# Mutating a nanobody against a RodZ-like domain

The binder covers a patch of β-strands and adjoining loops where hydrophobic side chains lie among charged ones. This surface belongs to the cytoskeleton protein RodZ-like C-terminal domain-containing protein from Rhodospirillaceae, and the binder is a 122-residue nanobody. All structures and binding effects described here are computed, not measured.

Target sequence, possibly a single domain: MLAAQGEARVVLRATSDSWILLRRNGALVVRRLLRKGDVYAVPDAEGLTLSVNESGGVEVYVDGRRASGGGGRNGIHLDPNRLKSGH

Starting nanobody: QVQLQESGGGLVQAGGSLRLSCAASGNISSIKATGWYRQAPGKEREFVAGIFRGGRTSYADSVKGRFTISRDNAKNTVYLQMNSLKPEDTAVYYCAVSFEWILSPDEELDYWGQGTQVTVSS

Structure prediction before any mutation:
Amino acid sequence: MLAAQGEARVVLRATSDSWILLRRNGALVVRRLLRKGDVYAVPDAEGLTLSVNESGGVEVYVDGRRASGGGGRNGIHLDPNRLKSGH
Amino acid sequence: QVQLQESGGGLVQAGGSLRLSCAASGNISSIKATGWYRQAPGKEREFVAGIFRGGRTSYADSVKGRFTISRDNAKNTVYLQMNSLKPEDTAVYYCAVSFEWILSPDEELDYWGQGTQVTVSS
């Protein structure tokens, strides 16, 4: 049991079919289609940014609470402490 | 490879409770998420509840407040506590696991159990 696993503090919920991109330091780490209703946990969210092909297609949750939108659909920082503070 | 064994299904009157179990064996260290799905006769299979490694949970709207998913890591077993059961909860319940950090209503999960019948009578 024991691959290095943290609790996933950040979760994405797709409200419509949406392509997401996760980048760390500009490098693409994840490119994935989320279909409506998919719940995607991001266990190592520090330093990641999220881009979504359509505004509003993905909701971001931190520690179980809906994060306020960071404005727009590109380059949303997923650091848990930034999401909680709105920065 | 992962093997999944569901148990705990049965017949219960409306308002009653059941607890389903999903015991996992094999390559369990790769499991990132476990979900419960159900399929009633003539209907498509639907997501019920899921739990990610680390404990984050998700529920379908139709079961929120009535069902609780939990995990016993020592036994590699995921439970679904079903309270306040209604006839519309009647279905075959399947557990399934994902090697990715995703739970999908579209049933693209990696391994599935054989299912356990839950029947709720009025």
């Amino acid at each position: 049991m024991l691959a290095a696993q943290g609790e996933a503090r950040v979760v994405l919920r797709a409200t419509s079919d949406s392509w997401i991109l996760l980048r760390r330091n500009g490098a693409l780490v994840v490119r994935r289609l989320l279909r409506k209703g998919d719940v995607y946990a991001v266990p190592d969210a520090e330093g990641l940014t999220l881009s979504v092909n359509e505004s509003g297609g993905v909701e971001v949750y931190v520690d179980g609470r809906r994060a306020s939108g960071g404005g727009g659909r590109n380059g949303i920082h997923l650091d848990p402490n930034r999401l909680k503070s709105g920065h | 490879q992962v093997q999944l064994q569901e148990s705990g299904g049965g017949l219960v009157q409306a308002g009653g409770s059941l607890r389903l179990s999903c015991a996992a064996s094999g390559n369990i260290s790769s499991i990132k998420a476990t979900g419960w799905y159900r399929q009633a006769p003539g209907k498509e299979r639907e997501f019920v509840a899921g739990i990610f490694r680390g404990g984050r949970t998700s529920y379908a709207d139709s079961v929120k407040g009535r069902f609780t998913i939990s995990r016993d890591n020592a036994k590699n077993t995921v439970y679904l506590q079903m309270n306040s059961l209604k006839p519309e909860d009647t279905a075959v319940y399947y557990c399934a696991v994902s090697f990715e950090w995703i739970l999908s209503p579209d049933e693209e999960l990696d391994y599935w159990g054989q299912g356990t019948q839950v029947t709720v009578s009025s």

Numbering runs sequentially along each chain and follows no antibody scheme. Each mutant is made from the incumbent, the best nanobody so far.

## 1. E100->R

In the binder's CDR3, E100 forms a salt bridge with target R32. With the incumbent as the baseline, E100->R lowers predicted affinity. The mutant cannot be placed reliably on the target, probably because an attractive charge pair becomes a repulsive one.

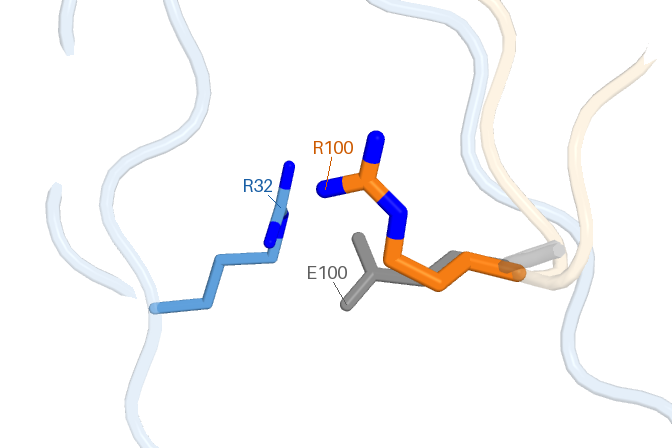
E100->R beside target R32, with the old side chain gray, the new one orange and the target blue. In every panel, a dashed line is a polar contact in that particular model; the text goes by what most predictions agree on, which may be fewer bonds.

## 2. D106->M

D106 in CDR3 lies near target D38, another negative charge. Applied to the incumbent, D106->M is predicted to favor binding. Methionine only grazes target K36, while binder E107 gains a salt bridge with target R35, although it also approaches D38. Relief of the original repulsion and the new bridge may both help. M106 is carried forward.

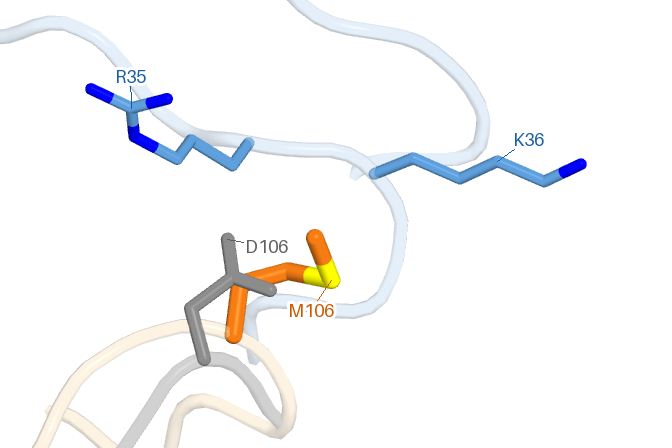
D106->M with target R35 and K36.

## 3. F52->I

F52 in CDR2 rests against target V39 and A41. The binder bearing F52->I is expected to stick far worse than the incumbent. No dependable binding mode emerges. Isoleucine is also hydrophobic, so the ring's reach and flat shape probably matter.

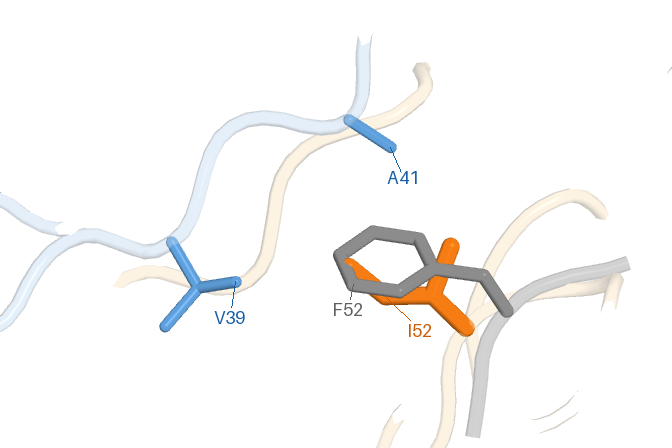
F52->I with target V39 and A41.

## 4. W101->F

W101 in CDR3 lies against target A41 and P43 and shares a backbone hydrogen bond with A41. When W101->F is evaluated for binding, the computed call is strongly unfavorable. The mutant's position is uncertain, but the smaller ring may cover too little of this surface.

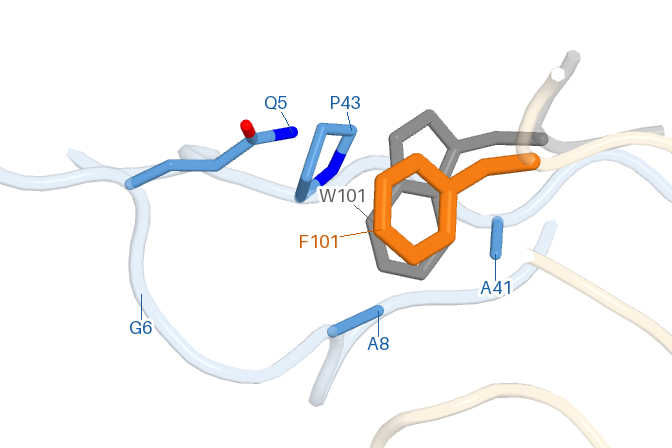
W101->F with target A8, A41 and P43.

## 5. R53->A + G54->H + S104->A

In CDR2, R53 contacts target Q5 and G54 brushes target E7; in CDR3, S104 hydrogen-bonds to target D38. Together, the mutations leave the nanobody a far weaker binder in the prediction, with no trustworthy complex. Alanine lacks the hydroxyl that bonds to D38, a plausible cost that cannot be separated from the CDR2 changes.

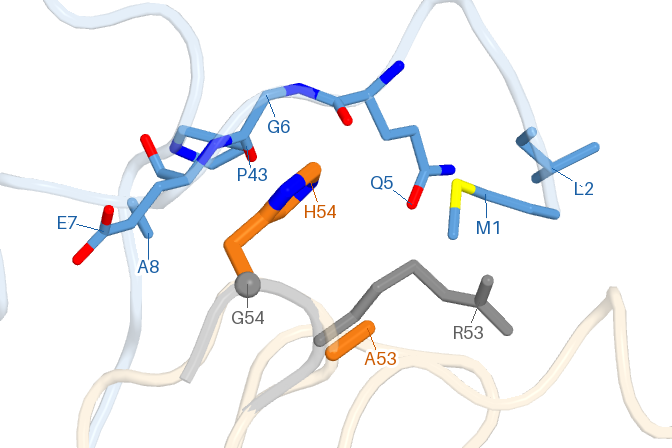
R53->A + G54->H, overlaid on the earlier pose, near target Q5, G6 and E7.

## 6. S58->T + S104->N + E107->D

S58 in CDR2 touches target V39, and binder S104 bonds to target D38. Binder E107, also near D38, forms salt bridges with target R32 and R35. Relative to the incumbent, the combination sharply lowers predicted affinity. New contacts cannot be assigned. Although each change is conservative, a shorter acid or a displaced hydrogen-bonding group could miss its partner.

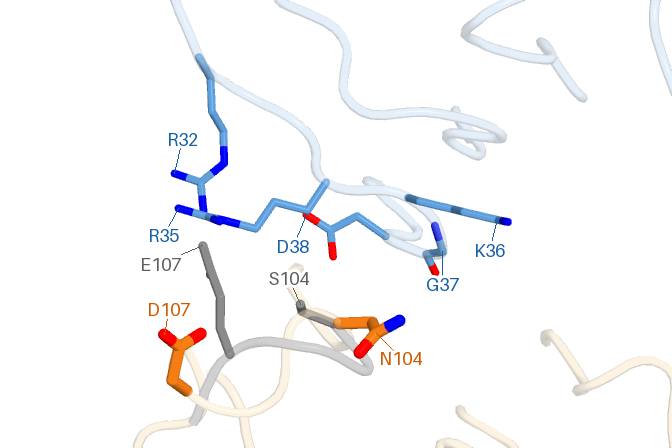
S104->N + E107->D, overlaid on the earlier pose, with target R32, R35 and D38.

## 7. R56->K

R56 in CDR2 forms salt bridges with target E7 and D63, hydrogen-bonds to the target backbone at A8, and lies against target V11 and D63. Introduced into the incumbent, R56->K is predicted to disfavor binding strongly. No clear docking arrangement results. Lysine preserves the charge, suggesting that arginine's broad guanidinium group is needed to engage several partners at once.

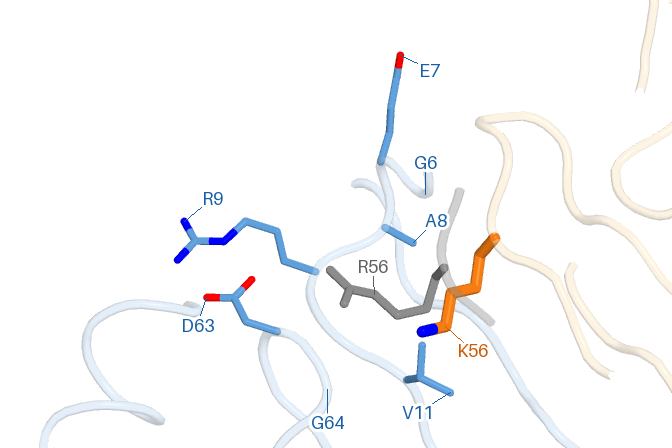
R56->K with target E7, A8, V11 and D63.

## 8. F52->L + R56->K + S58->Y

Within CDR2, F52 covers target V39 and A41, R56 links target E7 and D63, and S58 meets target V39. The binder bearing all three mutations is expected to stick far worse than the incumbent. Its placement is unresolved. R56->K was damaging alone and could explain the loss, so little can be inferred about the other two.

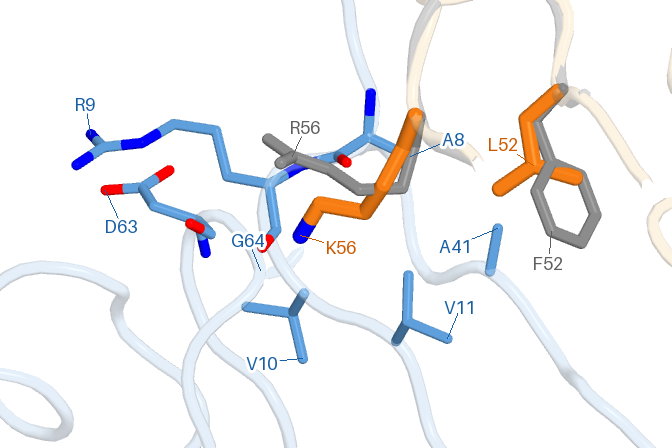
F52->L + R56->K, overlaid on the earlier pose, with target V11, A41 and D63.

## 9. I102->M

I102 in CDR3 nestles against target D38 and Y40. Evaluated for its effect on binding, I102->M receives a strongly unfavorable prediction. The model offers no reliable contacts. Isoleucine's β-branched shape may fit this spot and steady the extended backbone better than flexible methionine does.

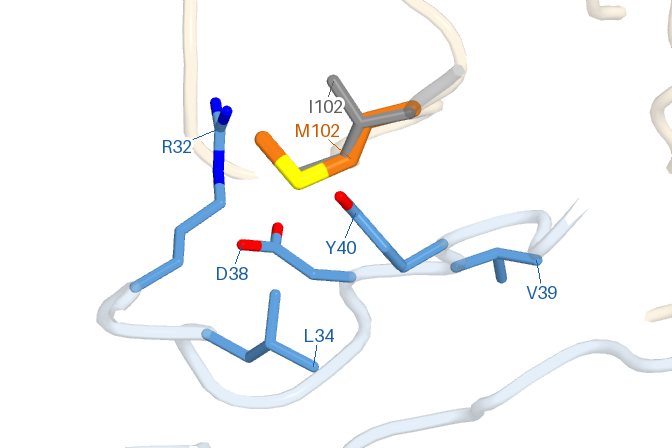
I102->M with target R32, D38 and Y40.

## 10. D110->N

D110 in CDR3 makes no persistent contact with the target. D110->N leaves the nanobody a stronger binder by computation. Asparagine has no steady partner either. Elsewhere, framework F47 now meets target V39, and binder R56 fits against target E7 and A8. Binder E107 loses both its bridge to target R35 and its proximity to target D38. The contacts do not directly explain the gain, which may reflect altered charge or loop shape. N110 is carried forward.

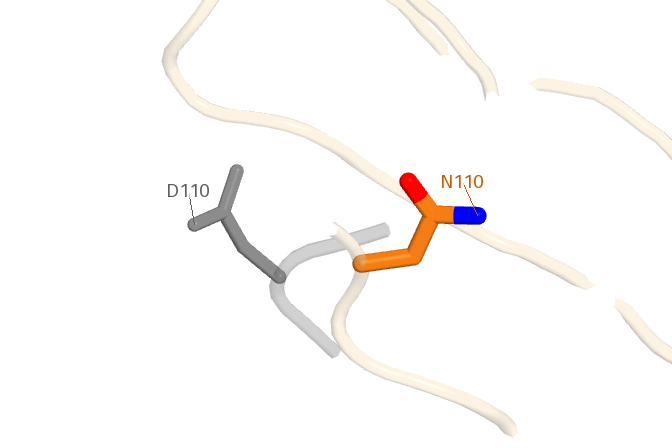
D110->N, with the earlier binder overlaid on the mutant's pose and no target residue close enough to draw.

## 11. G54->H + S58->Y + L103->M

Binder G54 skims target G6 and E7, while binder S58 lightly touches target V11, R13 and V39. L103 in CDR3 shares a backbone hydrogen bond with V39. Against the incumbent baseline, these mutations greatly lower predicted affinity. The bound geometry is uncertain. G54->H and S58->Y both add bulk and might crowd the interface, but none of the three is tested alone.

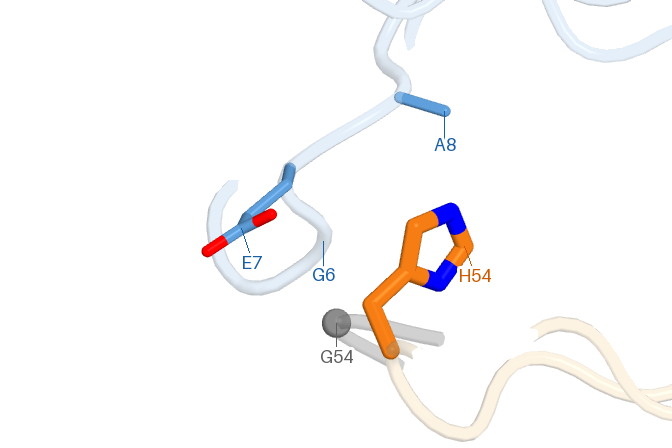
G54->H with target G6, E7 and A8.

## 12. W101->Y

Binder W101 covers target A41 and P43 while bonding to the A41 backbone. Applied to the incumbent, W101->Y strongly disfavors modelled binding. Tyrosine keeps the backbone bond and leans on target Y40 and A41, but the P43 contact disappears. As with phenylalanine, a single ring seems unable to replace the larger indole.

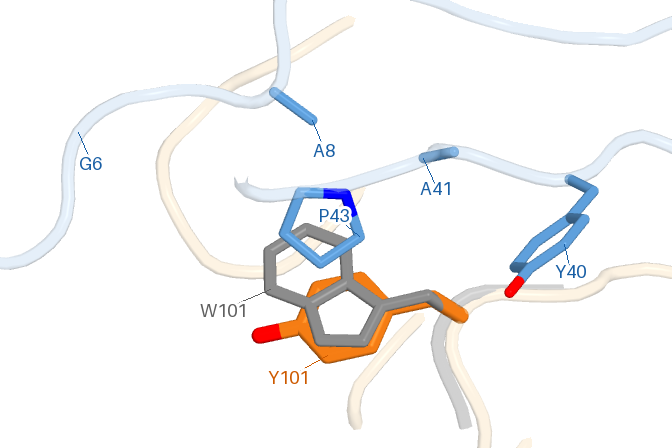
W101->Y with target Y40, A41 and P43.

## 13. F52->R

The ring of binder F52 sits over target V39 and A41. The binder bearing F52->R is predicted to stick far less well than the incumbent. It finds no convincing position. Like isoleucine, arginine gives up the aromatic ring, and its charge probably suits these nonpolar neighbors poorly.

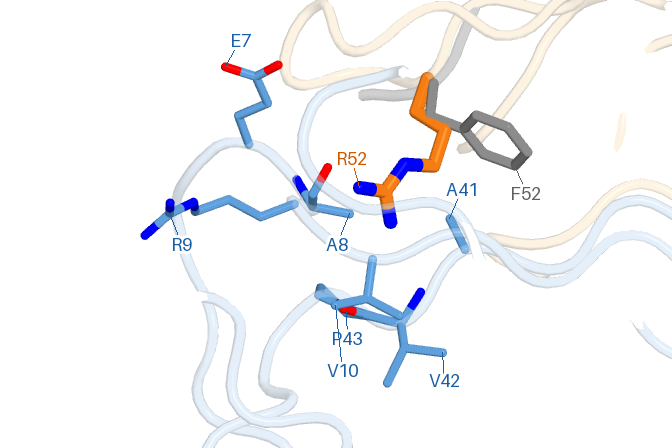
F52->R, overlaid on the earlier pose, near target A8, A41 and P43.

## 14. T34->S + S58->M + P105->L

T34 in CDR1 has no lasting target contact, S58 in CDR2 grazes target V11, R13 and V39, and P105 in CDR3 rests on target G37. When the trio is evaluated for binding, the computed call is favorable.

Binder M58 now packs against target V11, R13, V39 and Y61. Binder S34 still lacks a steady partner, L105 only brushes target D38, and binder K64 loses a hydrogen bond to the backbone of target G64. Methionine's longer, nonpolar side chain is a likely source of the gain, although no mutant isolates it. All three mutations are carried forward.

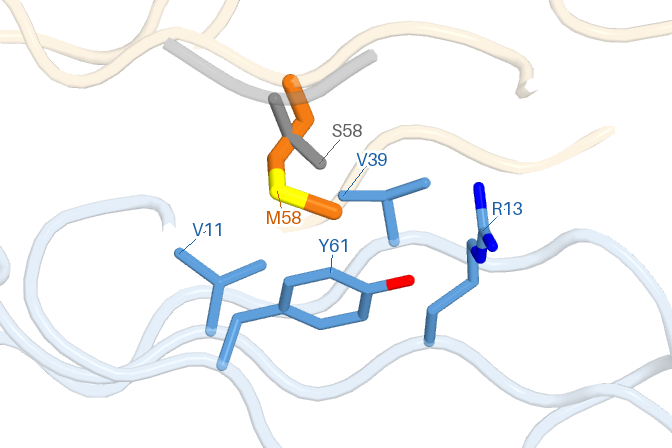
S58->M with target V11, R13, V39 and Y61.

## 15. L105->F

Binder L105 makes only glancing contact with target D38. Compared with the incumbent, L105->F greatly lowers predicted affinity. No reliable complex is obtained. Losing so light a contact hardly explains the drop; the large, rigid ring may instead be difficult to accommodate.

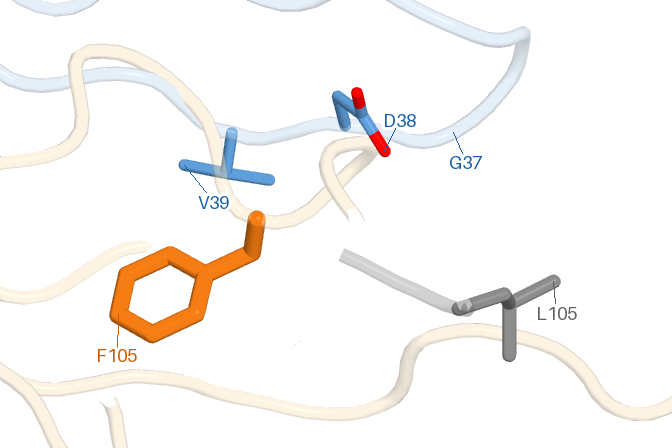
L105->F, overlaid on the earlier pose, with target G37, D38 and V39.

## 16. I102->T + S104->L + L109->Y

In CDR3, I102 contacts target R32, D38 and Y40, S104 hydrogen-bonds to target D38, and L109 just reaches target R32. Added to the incumbent, these mutations are expected to disfavor binding heavily. The new interface is undefined. Reduced nonpolar packing at 102 and loss of the hydroxyl at 104 could both contribute.

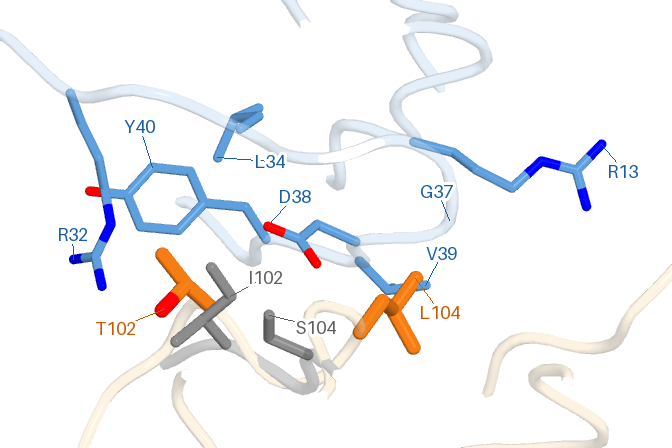
I102->T + S104->L, overlaid on the earlier pose, with target R32, D38 and Y40.

## 17. F52->Y + R53->N + R56->Q

In CDR2, F52 covers target V39 and A41, R53 now has no stable partner, and R56 engages target E7, A8, V11 and D63. Applied to the incumbent, the set strongly disfavors predicted binding. The mutant cannot be docked with confidence. Neutral glutamine cannot make the salt bridges of arginine, a likely cost, though the other mutations may share responsibility.

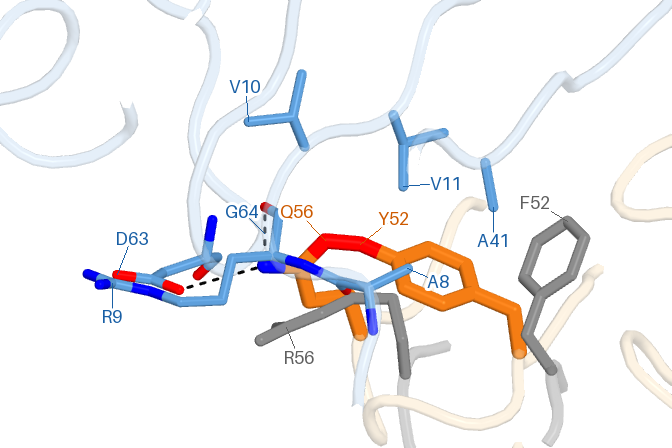
F52->Y + R56->Q with target A8, V11, A41 and D63.

## 18. F52->Y + G54->Y + L103->N

Binder F52 lies on target V39 and A41, binder G54 skims target E7, and binder L103 pairs its backbone with that of target V39. The binder bearing these mutations is expected to stick far worse than the incumbent. Its contacts remain unknown. The tyrosines might crowd CDR2, or asparagine might unsettle the backbone pairing, but these effects cannot be separated.

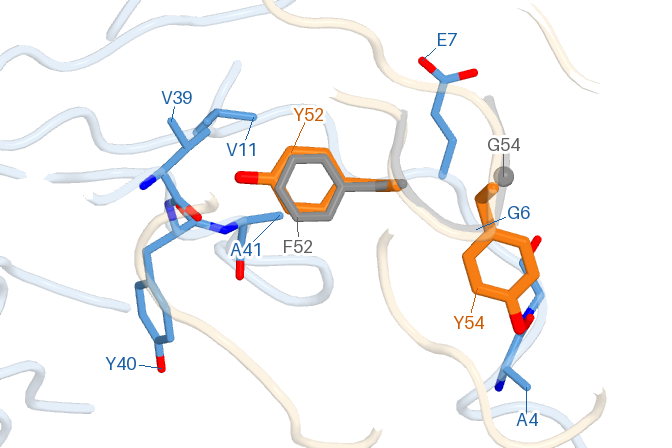
F52->Y + G54->Y, overlaid on the earlier pose, with target E7, V39 and A41.

## What the target wants from a binder

The best design is mutant 14, which carries T34->S + S58->M + P105->L + D106->M + D110->N. It is predicted to bind far better than the starting nanobody, and its interface is modelled with confidence.

Final sequence: QVQLQESGGGLVQAGGSLRLSCAASGNISSIKASGWYRQAPGKEREFVAGIFRGGRTMYADSVKGRFTISRDNAKNTVYLQMNSLKPEDTAVYYCAVSFEWILSLMEELNYWGQGTQVTVSS

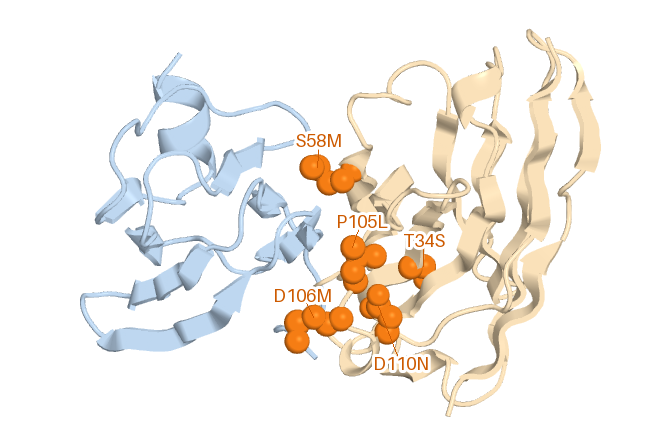
The final complex, with the target pale blue, the binder pale orange and side chains that differ from the start as orange spheres.

The predictions favor a CDR3 that pairs with a target strand, through backbone bonds from binder W101 to target A41 and from binder L103 to target V39. Along this stretch they prefer glutamate at 100, facing target R32, tryptophan at 101 and isoleucine at 102. Serine at 104 supplies a hydrogen bond to target D38, though it is changed only in combinations.

In CDR2, they favor phenylalanine at 52 over target V39 and A41, and arginine at 56 between target E7 and D63. Methionine at 58 appears to suit the patch around target V11 and Y61. The framework adds contacts from F47 to target V39 and from D61 to target R13.

Neutral methionine at binder position 106, which finally rests against target R35, and asparagine at 110 are both preferred to aspartate. The predictions argue against a positive charge at 100 or 52, a smaller ring at 101, and phenylalanine at 105. At the main contacts, even similar side chains, such as lysine at 56 or methionine at 102, are expected to cost much of the binding.